# Design review: a minibinder against a putative Bacteroidota endonuclease

The binder covered two adjoining surfaces of its target, a putative endonuclease from Bacteroidota. One was an exposed strand edge lined with histidine, arginine and tyrosine. The other was a helical face where lysines and arginines surrounded a patch of leucine, methionine and phenylalanine. All structures and outcomes here came from computer prediction, and none was measured in an experiment.

Target sequence: MYFVYIIFSTSHHRYYIGQTQDFDDRIIRHNSGYEKSTFPYRPWVLKCLITKTSRSEAMLLEKKLKNLNKQRLEMFIEKYGGRDEA

Starting binder, 66 residues: SKKPAKIPIGKKGDNPDYIYDADGEDEEDENASPETRTINSLFDAAARGDVAAARALRLMMLGDPQ

Here is the predicted structure of the unmutated complex.
């Protein structure tokens, strides 16, 4: 299974969009400082997690999300968000 | 005044490390691909309550046609 995710920095008001085969491991890495681009904005919380059965479908969704402006990304989260954890 | 080959919206589309600034300015990409422009239009119509657009948007974003 492939996971496309949107995470939010509550303290710095940032969004990050990524893809992984193991979200539980990946969110720990983001919050533990193992990811240099996201390190300055810890802690990160999940806003949207979407599962795809193929890597190509997950890559396509990730790219579509990254082409959205901020307003539309927030609308996507509102309509399809899940596993929203603080 | 030359148009570059790629003009990313906030350098997001091809940047695996891109981070959105939720408090920053928001812009339209005037050079968006046809597919991206269609998706953007569906978002705008769905925001206005267009149910057919919301359904089409779900299919284009999350797509699971058999």
């Amino acid at each position: 299974m492939y996971f496309v995710y949107i995470i939010f920095s509550t303290s710095h008001h940032r969004y990050y969009i990524g893809q992984t085969q193991d979200f539980d491991d990946r969110i720990i890495r983001h919050n533990s400082g193992y990811e240099k681009s996201t390190f300055p904005y810890r802690p990160w919380v999940l806003k949207c997690l979407i599962t795809k059965t193929s890597r190509s479908e997950a890559m396509l969704l990730e790219k579509k999300l990254k082409n959205l402006n901020k307003q539309r990304l927030e609308m996507f989260i509102e309509k399809y968000g899940g596993r929203d954890e603080a | 005044s030359k148009k570059p080959a790629k003009i990313p919206i906030g350098k997001k589309g091809d940047n695996p490390d891109y981070i959105y600034d939720a408090d920053g300015e928001d812009e339209e990409d005037e050079n968006a691909s046809p597919e991206t422009r269609t998706i953007n239009s569906l978002f705008d119509a769905a925001a206005r309550g267009d149910v057919a657009a919301a359904r089409a948007l779900r299919l284009m974003m999350l797509g699971d046609p058999q």

In the starting model, the binder's second strand paired with the target's strand edge, the following loop passed over target N69 to R72, and two binder helices covered the hydrophobic patch. Each variant was made from the running best and compared with it.

## 1. D26E

Binder D26, in the loop after the second strand, rested against target N69 and K70 and hydrogen-bonded to the backbone of K70 and Q71. With glutamate there, the variant ranked lower, and the starting design remained the running best.

E26 kept the packing and the bond to K70 but lost the bond to Q71. The extra methylene probably carried the carboxylate too far to engage both backbone groups.

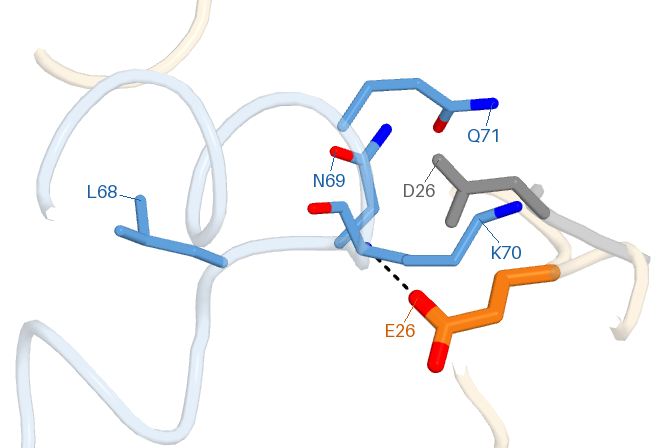
D26E beside target L68, N69, K70 and Q71, with the old side chain gray, the new one orange and target residues blue. The close-ups each come from a single predicted structure, whose polar contacts are dashed; the text counts only contacts that most of the models share.

## 2. G13H and Y18M

Binder G13, in a loop, lay at the fringe of target K63, K66 and N67, while binder Y18, on the second strand, grazed target Y15 and Y16. Together the mutations were predicted to be severely damaging, and neither was kept.

The new histidine found no stable partner, and the methionine only brushed target R14 and Y15. The binder shifted, losing contacts with target L68, Y16 and S37. Losing either glycine's flexibility or tyrosine's support of the strand could have been responsible, but the two were not tested apart.

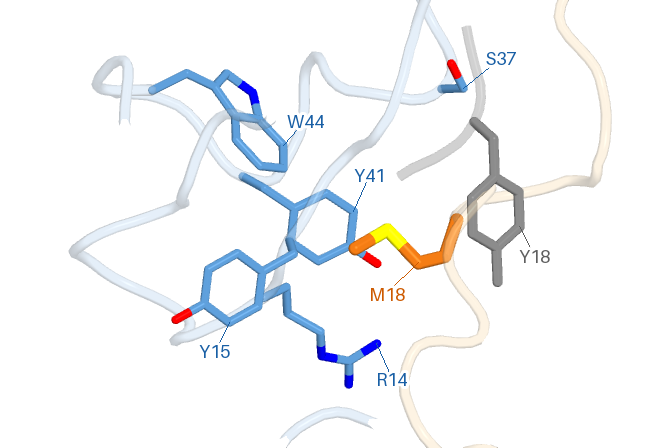
Y18M with target R14, Y15, S37, Y41 and W44, the old binder laid onto the new pose.

## 3. D21W

On the second strand, binder D21 lay against target R14 and formed a salt bridge with it. Predicted binding was weaker with tryptophan, so aspartate stayed.

W21 made only glancing contact with target R14 and K70, and the backbone bond between binder A22 and target H13 disappeared. The bulky ring apparently gave up a charge pair and disturbed the strand pairing as well.

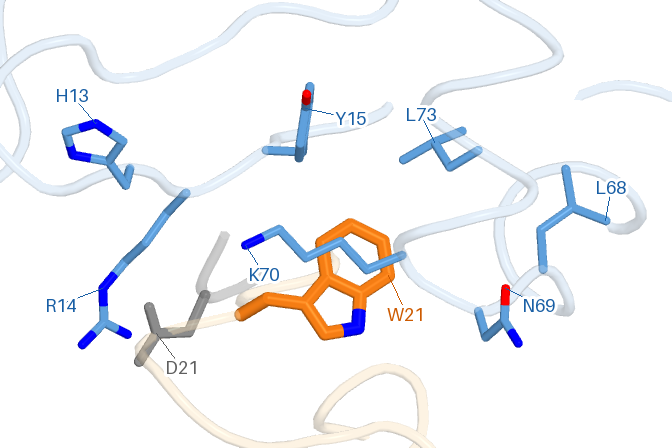
D21W among target H13, R14, Y15 and K70.

## 4. E28W

Binder loop residue E28 formed a salt bridge with target R72. The tryptophan variant was predicted to bind worse and was set aside.

W28 settled against target N67, L68 and N69. That packing, on a largely polar stretch, seemingly did not repay the lost attraction to arginine.

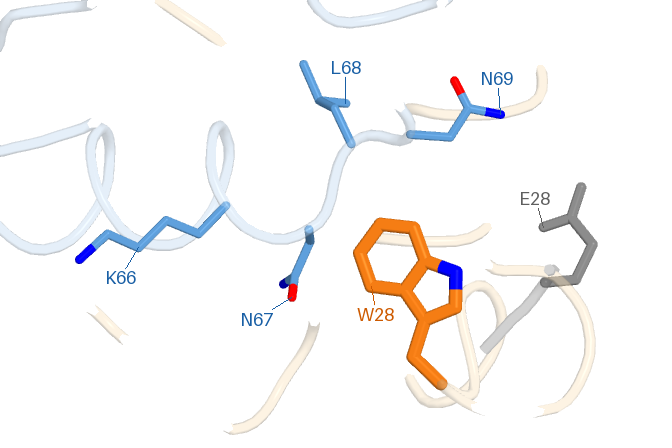
E28W near target K66, N67, L68 and N69, the old binder laid onto the new pose.

## 5. D26N

This mutation put a neutral amide of similar size in place of binder D26, which held the backbone of target K70 and Q71. The variant ranked higher and became the running best.

N26 kept both backbone bonds and added hydrogen bonds to target N69 and Q71. Elsewhere, binder D14 gained a salt bridge to target K63 and binder N15 a backbone bond to target K66, while binder G24 and N40 each lost a hydrogen bond. Asparagine probably suited this site because it preserved aspartate's reach while also donating hydrogen bonds.

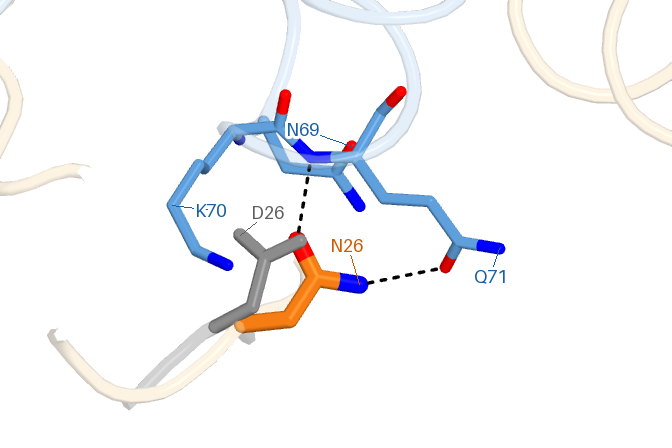
D26N beside target N69, K70 and Q71.

## 6. D14K

Binder D14, in the loop between the strands, now paired with target K63. Computed binding went down sharply when its charge was reversed, and the running best stood.

K14 had no lasting target contact, and neighboring binder K12, N15 and P16 lost hydrogen bonds. An added positive charge was plausibly unwelcome beside this lysine-rich face.

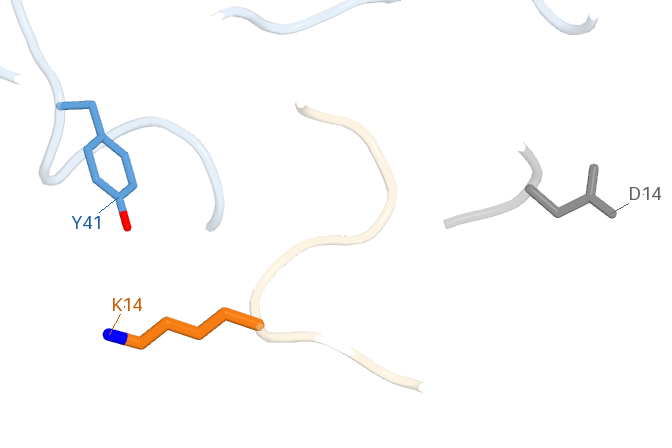
D14K with target Y41, the old binder laid onto the new pose.

## 7. N40Q

In the binder's first helix, N40 leaned on target R72. Glutamine ranked far lower and was not carried forward.

Q40 still touched R72, but binder K12, Y20 and D21 lost contacts with target L65, L68 or R14. The local contacts did not explain so large an effect.

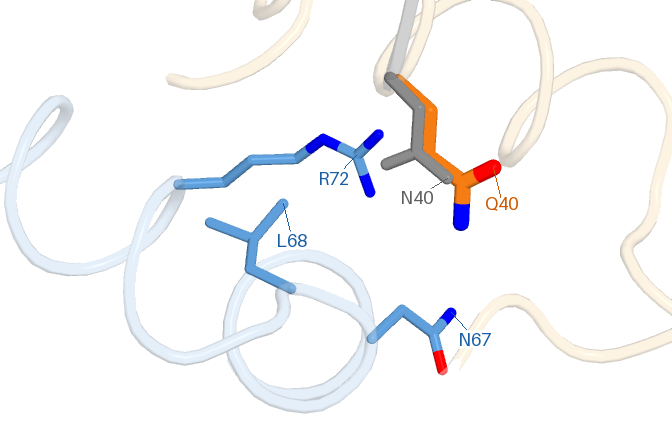
N40Q beside target N67, L68 and R72.

## 8. D23L

Just past the second strand, binder D23 sat against target H13 and hydrogen-bonded to it. Leucine was predicted to bind much worse and was dropped.

L23 touched target N69 instead, and the binder moved, losing links to target K63, K66 and L68. A hydrocarbon side chain cannot hydrogen-bond to histidine, so the mutation may have released an anchor at the strand's end.

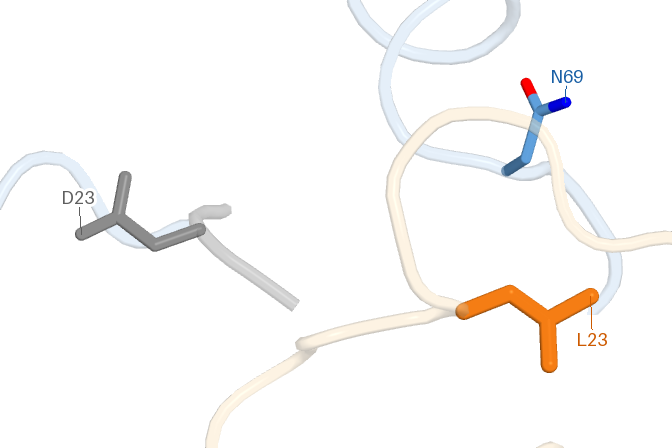
D23L with target N69, the old binder laid onto the new pose.

## 9. E28Q

Binder E28, the loop's salt-bridge partner for target R72, was exchanged for its neutral amide. Predicted binding was far weaker, leaving the running best unchanged.

Q28 made no consistent contact with the target, and binder K12, D14 and P16 lost theirs with target L68, K63 and Y16. Taken with E28W, this suggested that the negative charge mattered here, since neither bulk nor a similar shape replaced it.

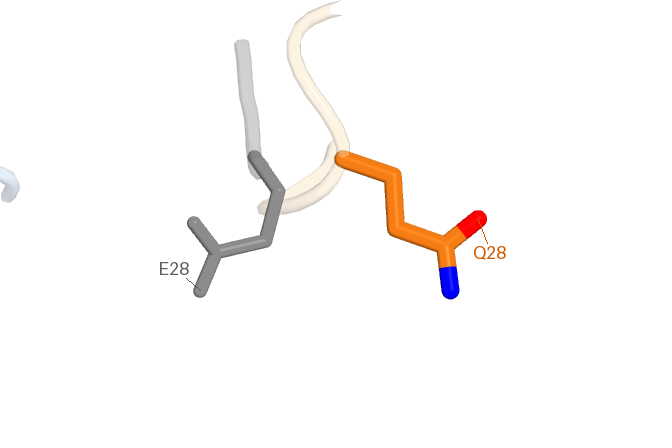
E28Q with the old binder laid onto the new pose and no target residue close enough to draw.

## 10. D17T

Binder D17, on the second strand, touched target S37 and hydrogen-bonded to it. Threonine was predicted to be highly damaging and was discarded.

T17 lost S37 and only skimmed target K66, while contacts from binder K12, D14 and N15 fell away. Threonine generally favors strands, but it probably could not substitute for a carboxylate near this basic surface.

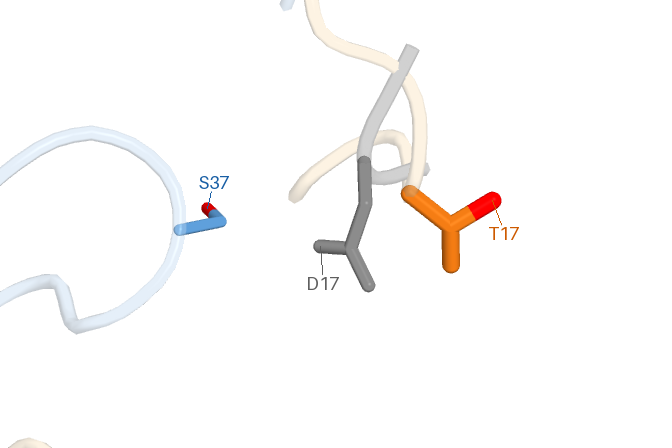
D17T beside target S37.

## 11. F43V

From the first helix, binder F43 nestled among target L68, R72, M75 and F76. The valine variant ranked far below the running best, so phenylalanine was retained.

V43 reached R72 and M75 but neither L68 nor F76, and hydrogen bonds from the binder's strands were also lost. Valine likely left the hydrophobic patch underfilled, and its branching is less suited to a helix.

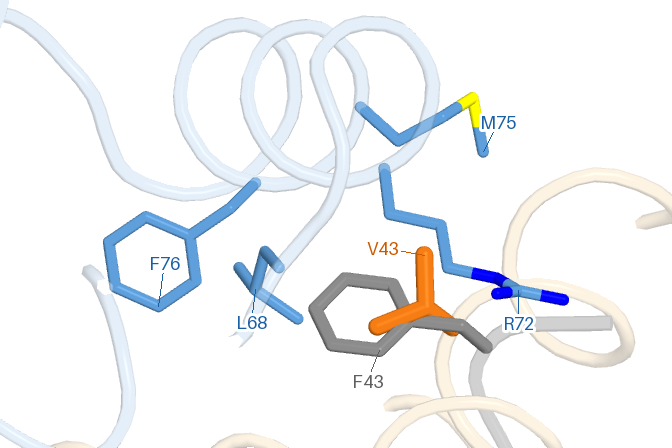
F43V among target L68, R72, M75 and F76.

## 12. N15T

At the start of the second strand, binder N15 made a backbone hydrogen bond to target K66. Computed binding went up with threonine, and N15T joined D26N in the running best.

T15 itself scarcely met K66, but the surrounding contacts rearranged. Binder A5 and I9 came against target K70 and Y16, respectively, and binder K6 bonded to the backbone of target K66. Earlier links from binder K12, D14 and P16 were lost, so these were evidently not indispensable. Threonine's preference for strands may have helped this region settle differently.

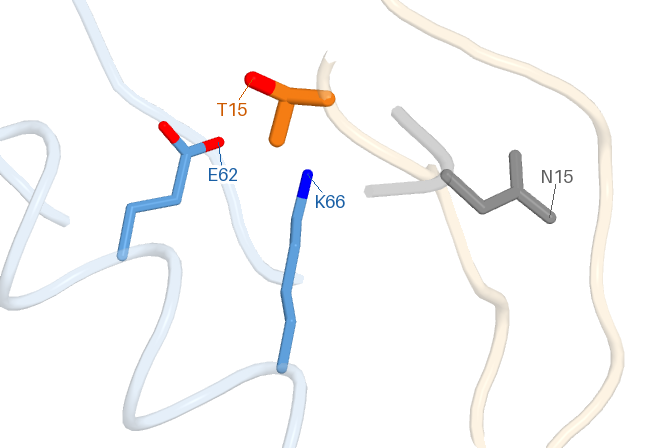
N15T near target E62 and K66, the old binder laid onto the new pose.

## 13. G24I

In the running best, binder loop residue G24 again made a backbone hydrogen bond to target K70. Isoleucine made predicted binding much weaker and was rejected.

I24 held no stable target contact, and the recently gained contacts of binder A5, K6 and I9 vanished. The loop may need a backbone shape that glycine adopts easily and a branched residue resists.

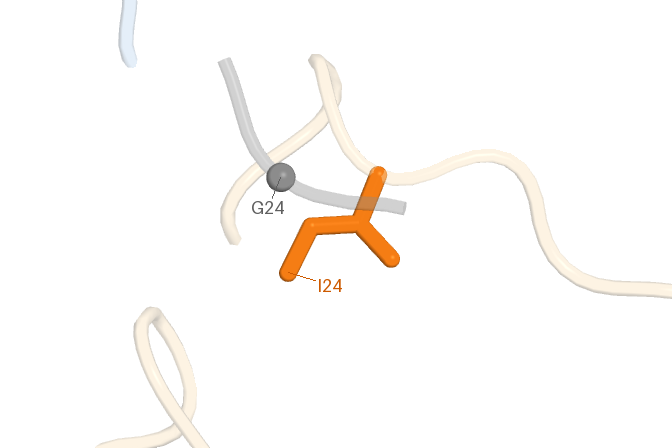
G24I with the old binder laid onto the new pose and no target residue near enough to show.

## 14. D23T

Threonine replaced binder D23, the loop residue hydrogen-bonded to target H13. Computed binding fell steeply, and aspartate stayed.

T23 only grazed target H13 and K70, and binder N26 lost its bond to the backbone of target Q71. As with leucine, the likely cost was the missing carboxylate, for which a short hydroxyl-bearing side chain seemed a poor substitute.

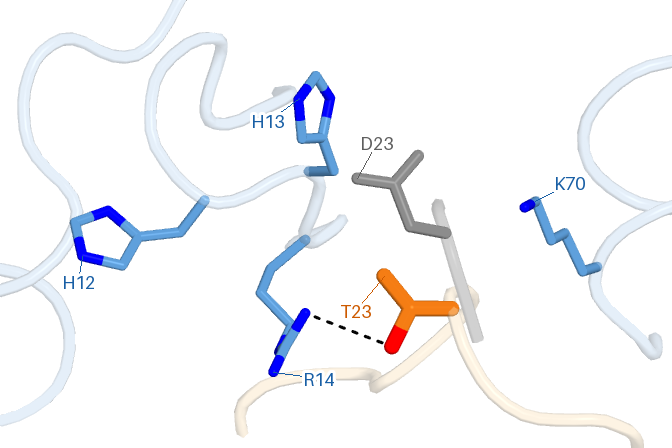
D23T with target H12, H13, R14 and K70.

## 15. D44L

Binder D44, in the first helix, formed another salt bridge with target R72. Leucine ranked far lower and was not adopted.

The model could not place this variant reliably, so its contacts could not be interpreted. Removing a charge partner of R72 next to the hydrophobic patch was a plausible cause.

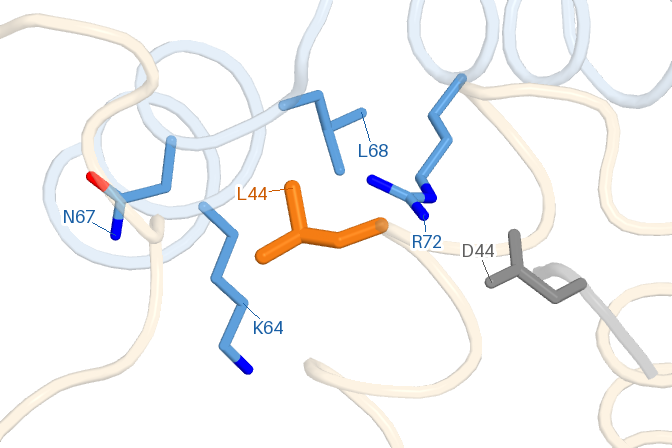
D44L with target K64, N67, L68 and R72, the variant laid onto the earlier design's pose.

## 16. K12N and N26D

Binder K12, on the first strand, hydrogen-bonded to target Y16 but sat near the like charge of target R26. Binder N26 touched target N69 and Q71 and held the backbone of K70 and Q71. The pair of mutations was predicted to be advantageous, and the variant became the running best.

N12 had no persistent target contact, while the restored D26 kept both backbone bonds. Binder K6 gained a bond to the backbone of target L68, and binder T15 packed against target E62 and K66. Relief of charge repulsion may have helped, particularly as asparagine had earlier outranked aspartate at position 26, but neither mutation was isolated in this background.

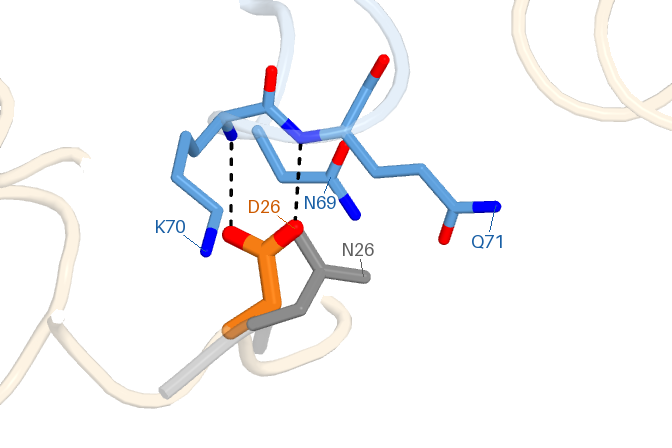
N26D beside target N69, K70 and Q71.

## 17. F43L

Leucine took the place of binder F43, whose ring contacted target L68, R72, M75 and F76. The variant was predicted to bind worse, and the running best was kept.

L43 reached the same residues, but binder A47 lost contact with target M75, and binder Y20 lost its bond to the backbone of target L68. Together with F43V, this suggested that the aromatic ring filled the patch better than smaller aliphatic groups.

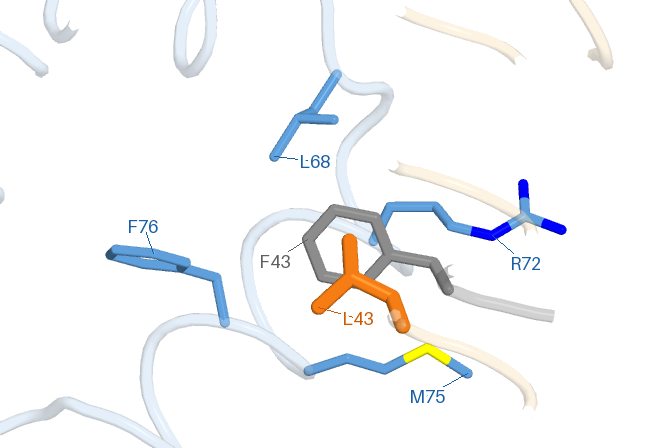
F43L among target L68, R72, M75 and F76.

## The final design

Variant 16 was the best overall, ranking far above the start with a confidently predicted interface. It differed from the start only by K12N and N15T, since position 26 had returned to aspartate.

Final binder: SKKPAKIPIGKNGDTPDYIYDADGEDEEDENASPETRTINSLFDAAARGDVAAARALRLMMLGDPQ

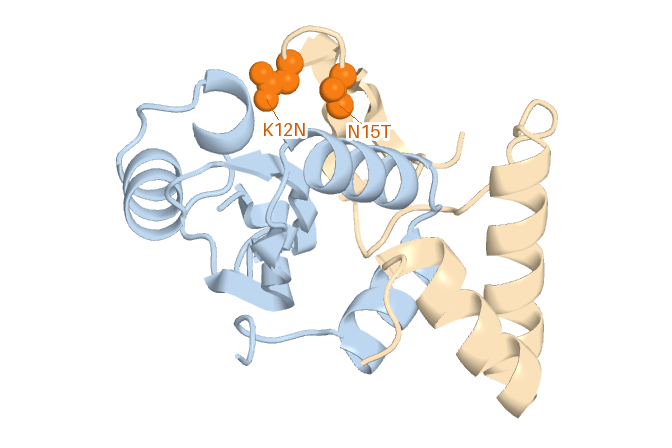
The whole final complex, with the target pale blue, the binder pale orange and side chains that differ from the start as orange spheres.

## What this target wants from a binder

The predictions favored a strand paired with the target's edge, with binder Y20 and A22 bonded to the backbone of target Y15 and H13. On the hydrophobic patch they favored phenylalanine at binder position 43 over leucine or valine. Binder M61 and L62 extended that packing, although they, like Y20 and A22, were never varied.

Around this core, the models preferred acidic binder residues: D17 near target Y16 and K66, D21 at target R14, D23 at target H13, and both E28 and D44 at target R72. They also favored threonine at binder position 15, glycine at 24, asparagine at 40 and a short aspartate or asparagine at 26. Neutral asparagine at 12 was supported only as part of a pair.

The changes to avoid, by these predictions, were removing the charge partners of target R14 and R72, replacing binder D17 or D23, placing lysine at 14, lengthening the side chains at 26 or 40, adding bulk at 24, and combining G13H with Y18M.